The target is Mu-like prophage protein gp37, from bacteria: MTPYADNILACYPALIERLAAVPGVKRVLEAPDLEALAADRRIRPDDGAVYLVFDGFTPAETAGNAANLALKLSFSVILAKRQYAPNKMQYGQDGAGETLTALIRAMQGFVPKNADGQSLAAAPFSARAALPITYDEGYAFFPLRFETSVVITMKRR

The starting binder is a nanobody, numbered sequentially along its chain: QVQLVESGGGLVQAGGSLRLSCAASGFTGTIPTMGWYRQAPGKEREFVAAIYGTGSSAYYADSVKGRFTISRDNAKNTVYLQMNSLKPEDTAVYYCAVSDEYGNVYGQDYDYWGQGTQVTVSS

Predicted starting complex, target first:
Amino acid sequence: MTPYADNILACYPALIERLAAVPGVKRVLEAPDLEALAADRRIRPDDGAVYLVFDGFTPAETAGNAANLALKLSFSVILAKRQYAPNKMQYGQDGAGETLTALIRAMQGFVPKNADGQSLAAAPFSARAALPITYDEGYAFFPLRFETSVVITMKRR
Amino acid sequence: QVQLVESGGGLVQAGGSLRLSCAASGFTGTIPTMGWYRQAPGKEREFVAAIYGTGSSAYYADSVKGRFTISRDNAKNTVYLQMNSLKPEDTAVYYCAVSDEYGNVYGQDYDYWGQGTQVTVSS
Repeated sequence: MTPYADNILACYPALIERLAAVPGVKRVLEAPDLEALAADRRIRPDDGAVYLVFDGFTPAETAGNAANLALKLSFSVILAKRQYAPNKMQYGQDGAGETLTALIRAMQGFVPKNADGQSLAAAPFSARAALPITYDEGYAFFPLRFETSVVITMKRR
Repeated sequence: QVQLVESGGGLVQAGGSLRLSCAASGFTGTIPTMGWYRQAPGKEREFVAAIYGTGSSAYYADSVKGRFTISRDNAKNTVYLQMNSLKPEDTAVYYCAVSDEYGNVYGQDYDYWGQGTQVTVSS
């Protein structure tokens, strides 16, 4: 039985650890969604913080048969960068581009595994279209998106 | 309320081995990040090794790769550093560090630090 057969989020701890190790990432934190993150005055991101959002799941386009259901899992990986001066060339001068590139390289093709070498997802992670950059309270938020899949088997026992 | 207690330091001849332990108390659940740092006299504190909560992701400074092994026992909230093939340049005070967050292993912004344990490697 695959690790994700009884836990569609079996990959989540490995995802956090993968992201935390990326050069330029200060720490990985959780957020309910990008809008709440940008609007929440109580959140004071560090420069280089990454906020991880589980965006939910949908059935795969070629939906599974009666014995199996394939789900696409979507995650937003949101890099926060401090905006010291409005209207400056912040994307090229403060390392944001390098960190975004490192995040993409870490995630594209990533196969999460447990200690036994079992895959924690049915497909490697793949990049999806990013969301627009959001600016709030001296920070810029760069929302990258990534997708993987799991398969739920409906057989009992 | 959080306490880190290191043990296992001492004097050893070059080529020898030591095992450091660090027991963390005051936490509930799995500690996201645990690591070891060291500081030799007159030098800045430097990264040695770190391990994330699953125990499957471990990272080492280049100077210790292949000689040191970090591991953790989540039932005891204890991190270990097995140090083999010790060299005189490994002489330092070794500090345990932990974080309540998944922080970058190469940074020094850990939330809690131990008092350190001396490791001395004689030639």

All structures and binding effects here are predictions from computer-built interfaces, not measurements.

I only have budget for candidates predicted to improve binding. Does the pair of binder edits G53S and G103E qualify? It does; predicted binding goes up. In CDR2, S53 keeps glycine's backbone hydrogen bond to target E17 and adds one from its hydroxyl. In CDR3, where glycine only grazed the target, E103 lies against target R27 and forms a salt bridge. Either edit could be responsible, and both enter the template, the best design so far.

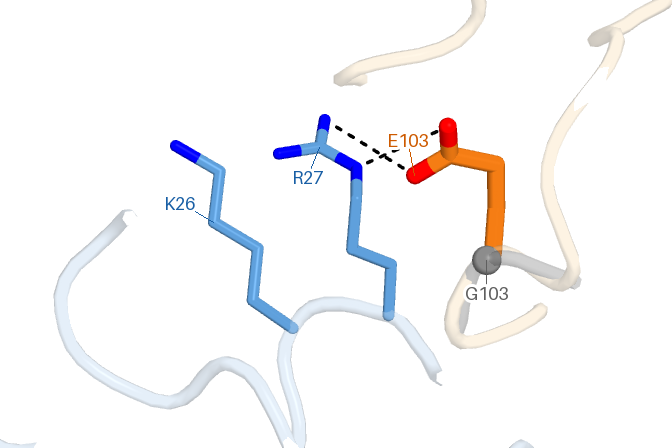
G103E is shown near target K26 and R27, with the old residue gray, the new one orange and the target's residues blue. In every panel, a dashed line is a polar contact in that particular model; a bond that most other predictions lack is treated as absent in the text.

Is the T54V candidate worth synthesizing if my goal is tighter binding? No, it is predicted to bind far worse. Valine is about threonine's size but lacks its hydroxyl. It rests against target P13 and I16, while binder positions 53 and 54 both lose their hydrogen bonds to target E17. The nonpolar contact seems a poor exchange for that polar network.

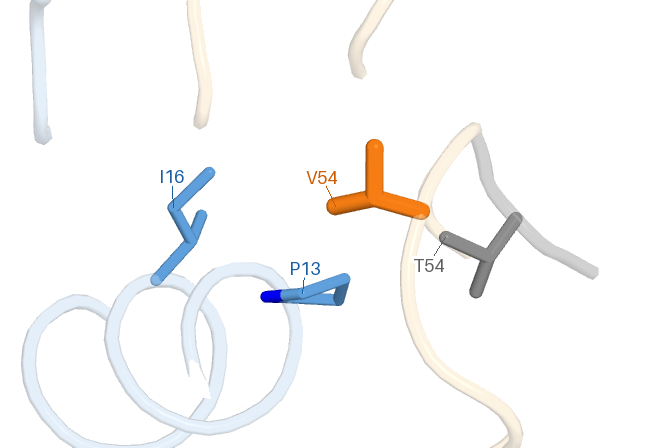
T54V is shown with target P13 and I16, the old binder overlaid on the new pose.

True or false: the E101M candidate is predicted to bind less tightly than the template. False; the two are roughly equal. Glutamate and methionine at this CDR3 position both lean on target R27 and L29, suggesting that the charge adds little here. The template keeps E101.

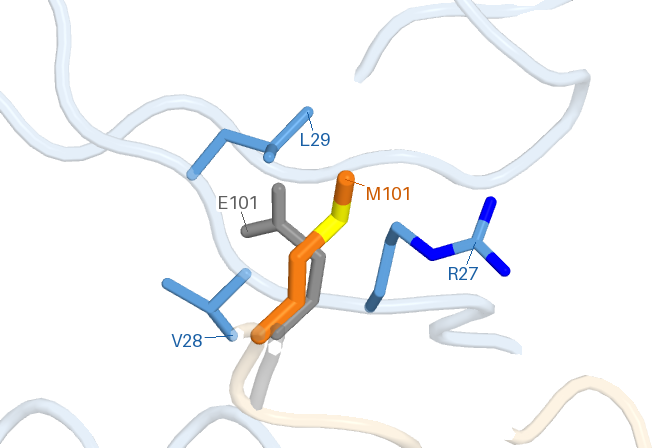
E101M is shown beside target R27, V28 and L29.

Do Y52F, T54P and E103I together push predicted affinity up or down? Neither, it seems. F52 retains tyrosine's contacts with target E17 and A20, and I103 touches target R27 without a salt bridge. P54 meets target P13, and hydrogen bonds to target E17 from binder positions 53 and 54 give way to backbone bonds from 55 through 57. Gains and losses may be cancelling, and the template stays.

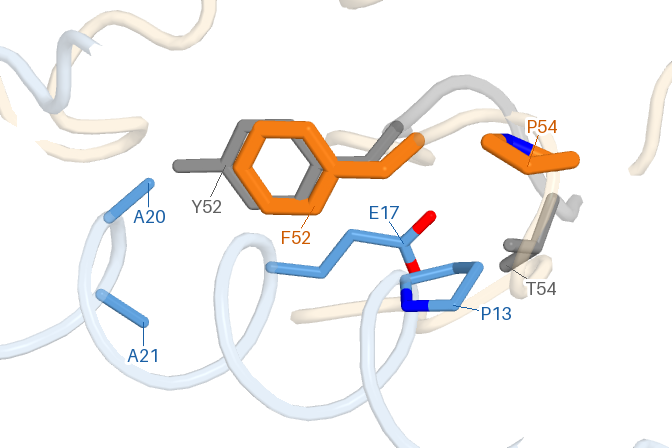
Y52F and T54P are shown with target P13, E17, A20 and A21.

Which tag fits E103I alone: better, worse or tie? Better, by prediction. Isoleucine gives up the salt bridge but still lies against target R27, while binder N104 and D109 lose packing against target V25 and K26, respectively. A nonpolar group may suit arginine's hydrocarbon stem, though the contacts alone do not explain the gain. I103 joins the template.

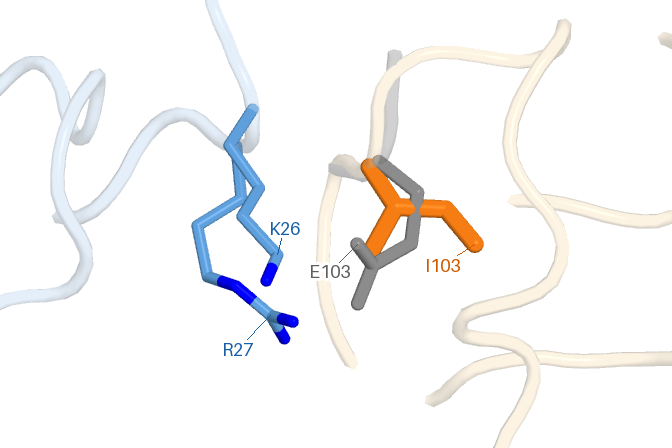
E103I is shown next to target K26 and R27.

If I can pay only for improvements, does Y52W with T54R make the cut? It doesn't; predicted binding falls steeply. W52 covers target E17 and A20 as tyrosine did, but R54 retains only the contact with target P13. Binder positions 53 and 54 lose their hydrogen bonds to target E17, and a new one from the binder's G55 backbone apparently cannot compensate. Neither edit can be blamed alone.

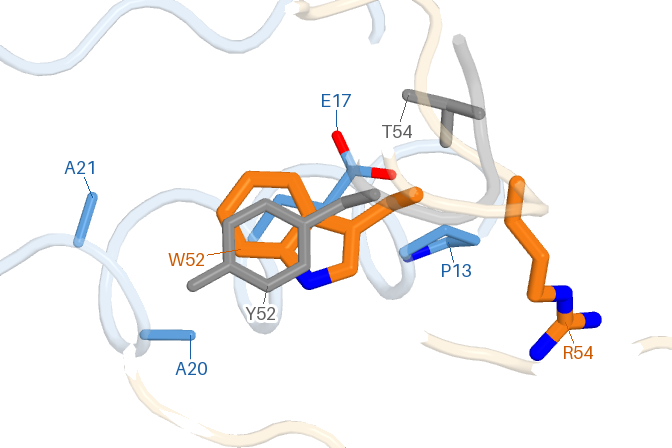
Y52W and T54R are shown with target P13, E17, A20 and A21.

Would a candidate carrying S56L, Y59S and Y102L be worth making for tighter binding? No, it is expected to bind far worse, and no reliable bound arrangement emerges. In the template, S56 hardly reaches the target, Y59 rests on target A21, and Y102 lies against target I16 and E17 while pairing its backbone with target V28. Losing two aromatic rings is a plausible cause, though an unproven one.

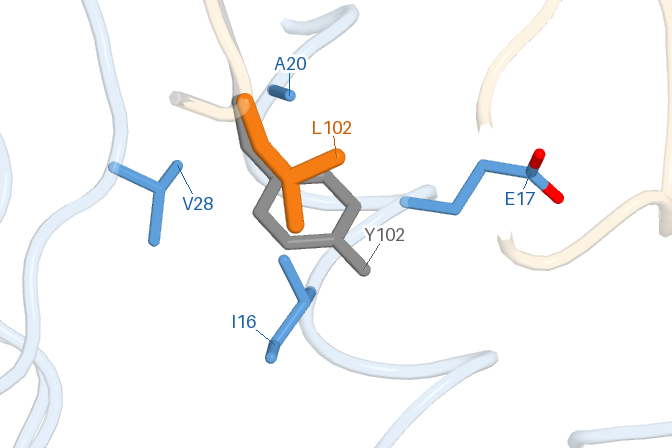
Y102L is shown among target I16, E17, A20 and V28.

True or false: T54E weakens predicted binding relative to the template. True. Glutamate keeps threonine's packing against target P13 and E17 and its backbone bond to the latter. However, it replaces a hydrogen-bond donor with a negative charge beside that acidic residue, and binder S53 loses its side-chain bond there too. Repulsion and lost bonds probably both contribute, so T54 stays.

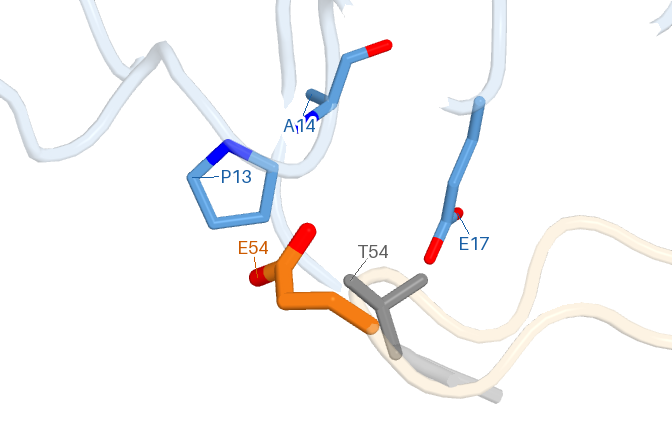
T54E is shown near target P13, A14 and E17.

In your opinion, does Y52H with S53V move affinity up or down? Down, in the prediction. The smaller H52 ring touches target E17 but no longer target A20, and both V53 and binder S57 lack the earlier hydrogen bonds to that glutamate. Binder V105 gains contacts with target A20 and A21, apparently too little to offset the losses.

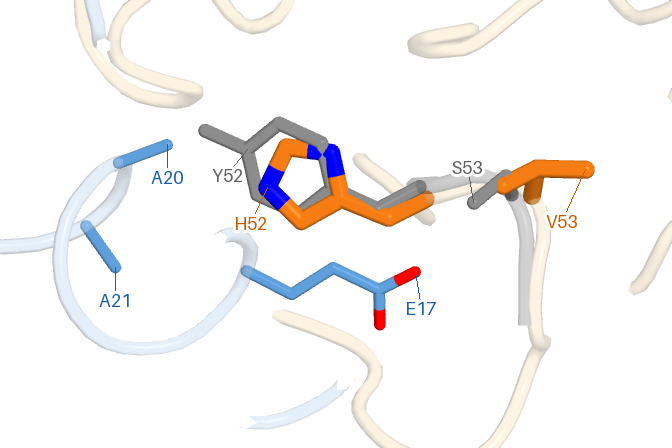
Y52H and S53V are shown with target E17, A20 and A21.

Against the template, is Y52H by itself better, worse or a tie? Worse, and by a large predicted margin. Histidine again loses target A20, and hydrogen bonding to target E17 shifts partly from binder S53 and T54 to the backbones of G55 and S56. A larger, less polar ring may help seat this loop. The contacts do not settle why the drop is smaller when S53V is present.

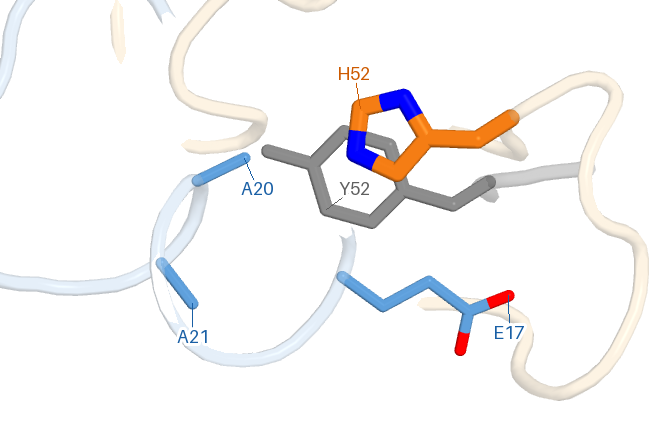
Y52H is shown beside target E17, A20 and A21.

My budget still covers only gains in binding. Does D109Y qualify? It doesn't; predicted binding is flat. In CDR3, aspartate's salt bridges with target K26 and R27 are traded for tyrosine resting against the lysine. Those charge pairs appear replaceable, but the template retains D109.

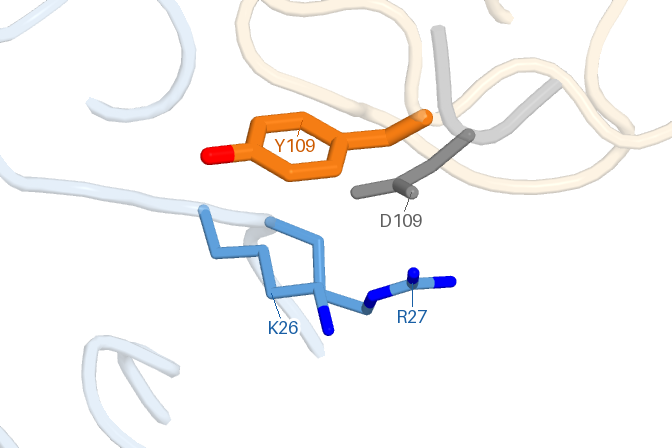
D109Y is shown with target K26 and R27.

For a tighter binder, should I synthesize the combination of S57Y, I103W and D109R? No, its predicted binding is far worse. Y57 reaches target E17, R18 and F110 but loses serine's hydrogen bond, and W103 spreads from target R27 onto K26. R109 replaces the salt bridges with a positive charge near target K26. Since D109Y loses those bridges harmlessly, repulsion is a likelier culprit, although the two bulky edits may also hurt.

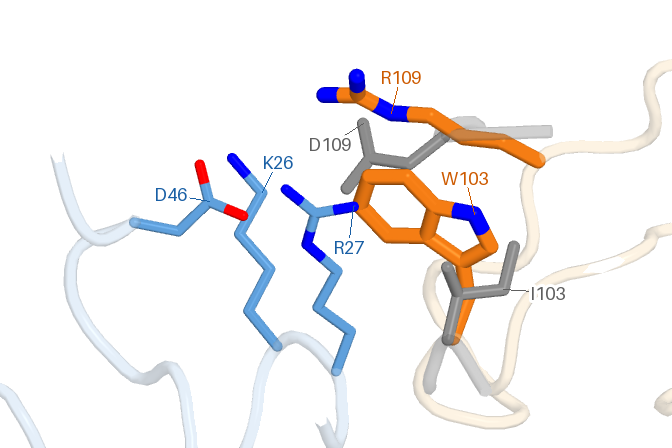
I103W and D109R are shown with target K26, R27 and D46.

True or false: the candidate with S53W, S57P and V105P is predicted to bind less tightly than the template. False; it is modelled as binding more tightly. W53 keeps the backbone bond to target E17 and adds contact with target P13. P105 settles on target A21, where valine had no lasting contact, while P57 lets go of target E17. New nonpolar contact, perhaps with stiffer loops, seems to outweigh the lost serine hydroxyl bonds. All three edits enter the template, their separate effects unknown.

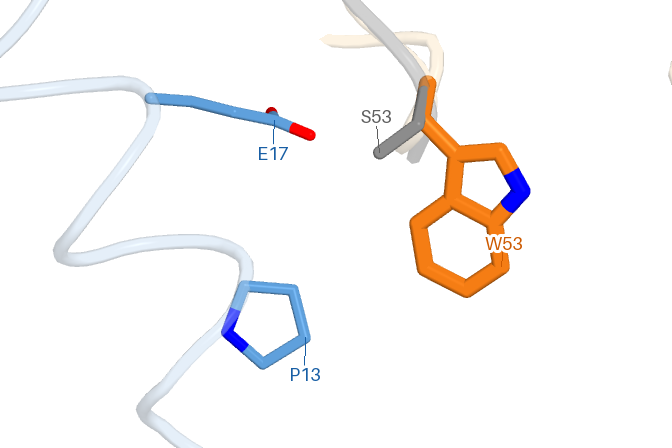
S53W is shown next to target P13 and E17.

Which way do N104G, P105R and D109E together push affinity? Sharply down, by prediction, with no dependable placement on the target. The template's N104 hydrogen-bonds to the backbone of target A20, V22 and V25 through a side chain that glycine lacks. That loss is a likely cause, but the other edits also alter residues that touch target A21 and K26.

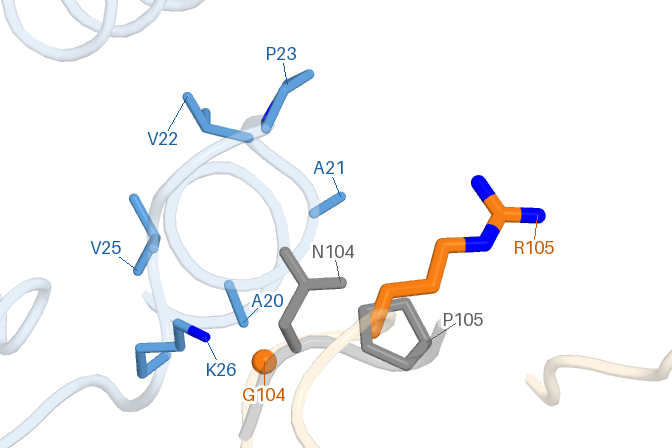
N104G and P105R are shown with target A20, A21, V22, P23, V25 and K26.

How would you tag the Y102D candidate: better, worse or tie? Far worse in predicted binding, and its bound position is uncertain. The edit removes the ring lying against target I16 and E17 and would put a negative charge near that glutamate. Lost packing and repulsion could together unsettle the backbone pairing with target V28. The template keeps Y102.

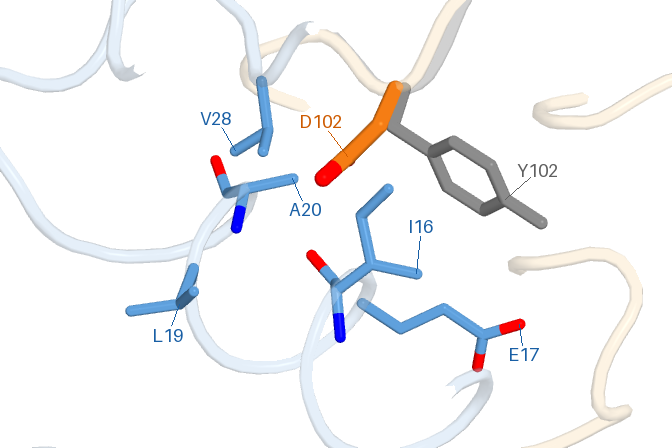
Y102D is shown overlaid on the earlier design's pose, with target I16, E17, L19, A20 and V28.

The best design overall carries G53W, S57P, G103I and V105P relative to the start, and is predicted to bind far better, with a confidently modelled interface: QVQLVESGGGLVQAGGSLRLSCAASGFTGTIPTMGWYRQAPGKEREFVAAIYWTGSPAYYADSVKGRFTISRDNAKNTVYLQMNSLKPEDTAVYYCAVSDEYINPYGQDYDYWGQGTQVTVSS

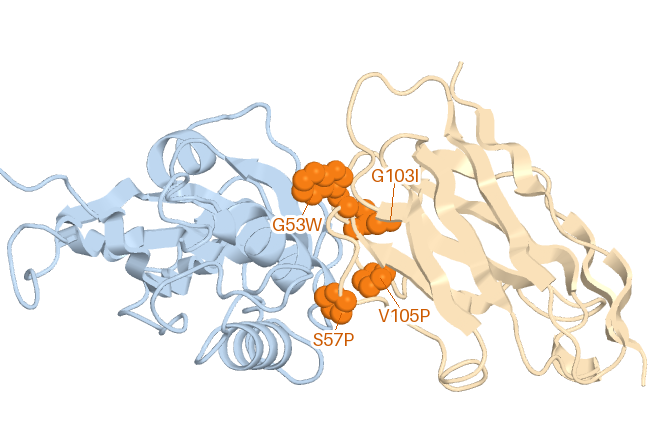
The final complex is shown with the target pale blue, the binder pale orange and the side chains that differ from the start as orange spheres.

The predictions favor a binder that covers the target's helix from P13 to A21 and pairs its backbone with nearby target K26 and V28. In CDR2, they favor tyrosine at 52 across target E17 and A20, and threonine at 54 donating a hydrogen bond to that glutamate. In CDR3, they favor the ring of Y102 against target I16 and, on evidence from a combined edit, the amide of N104 bonding to the target's backbone.

Around this core, nonpolar contact appears more useful than additional salt bridges: isoleucine at 103 beats glutamate against target R27, and W53, P57 and P105 are favored as a set. The predictions argue against acidic side chains at binder 54 or 102, valine at 54 and histidine at 52. Less certainly, they discourage removing the ring of binder Y59 or placing a positive charge at 109 beside target K26.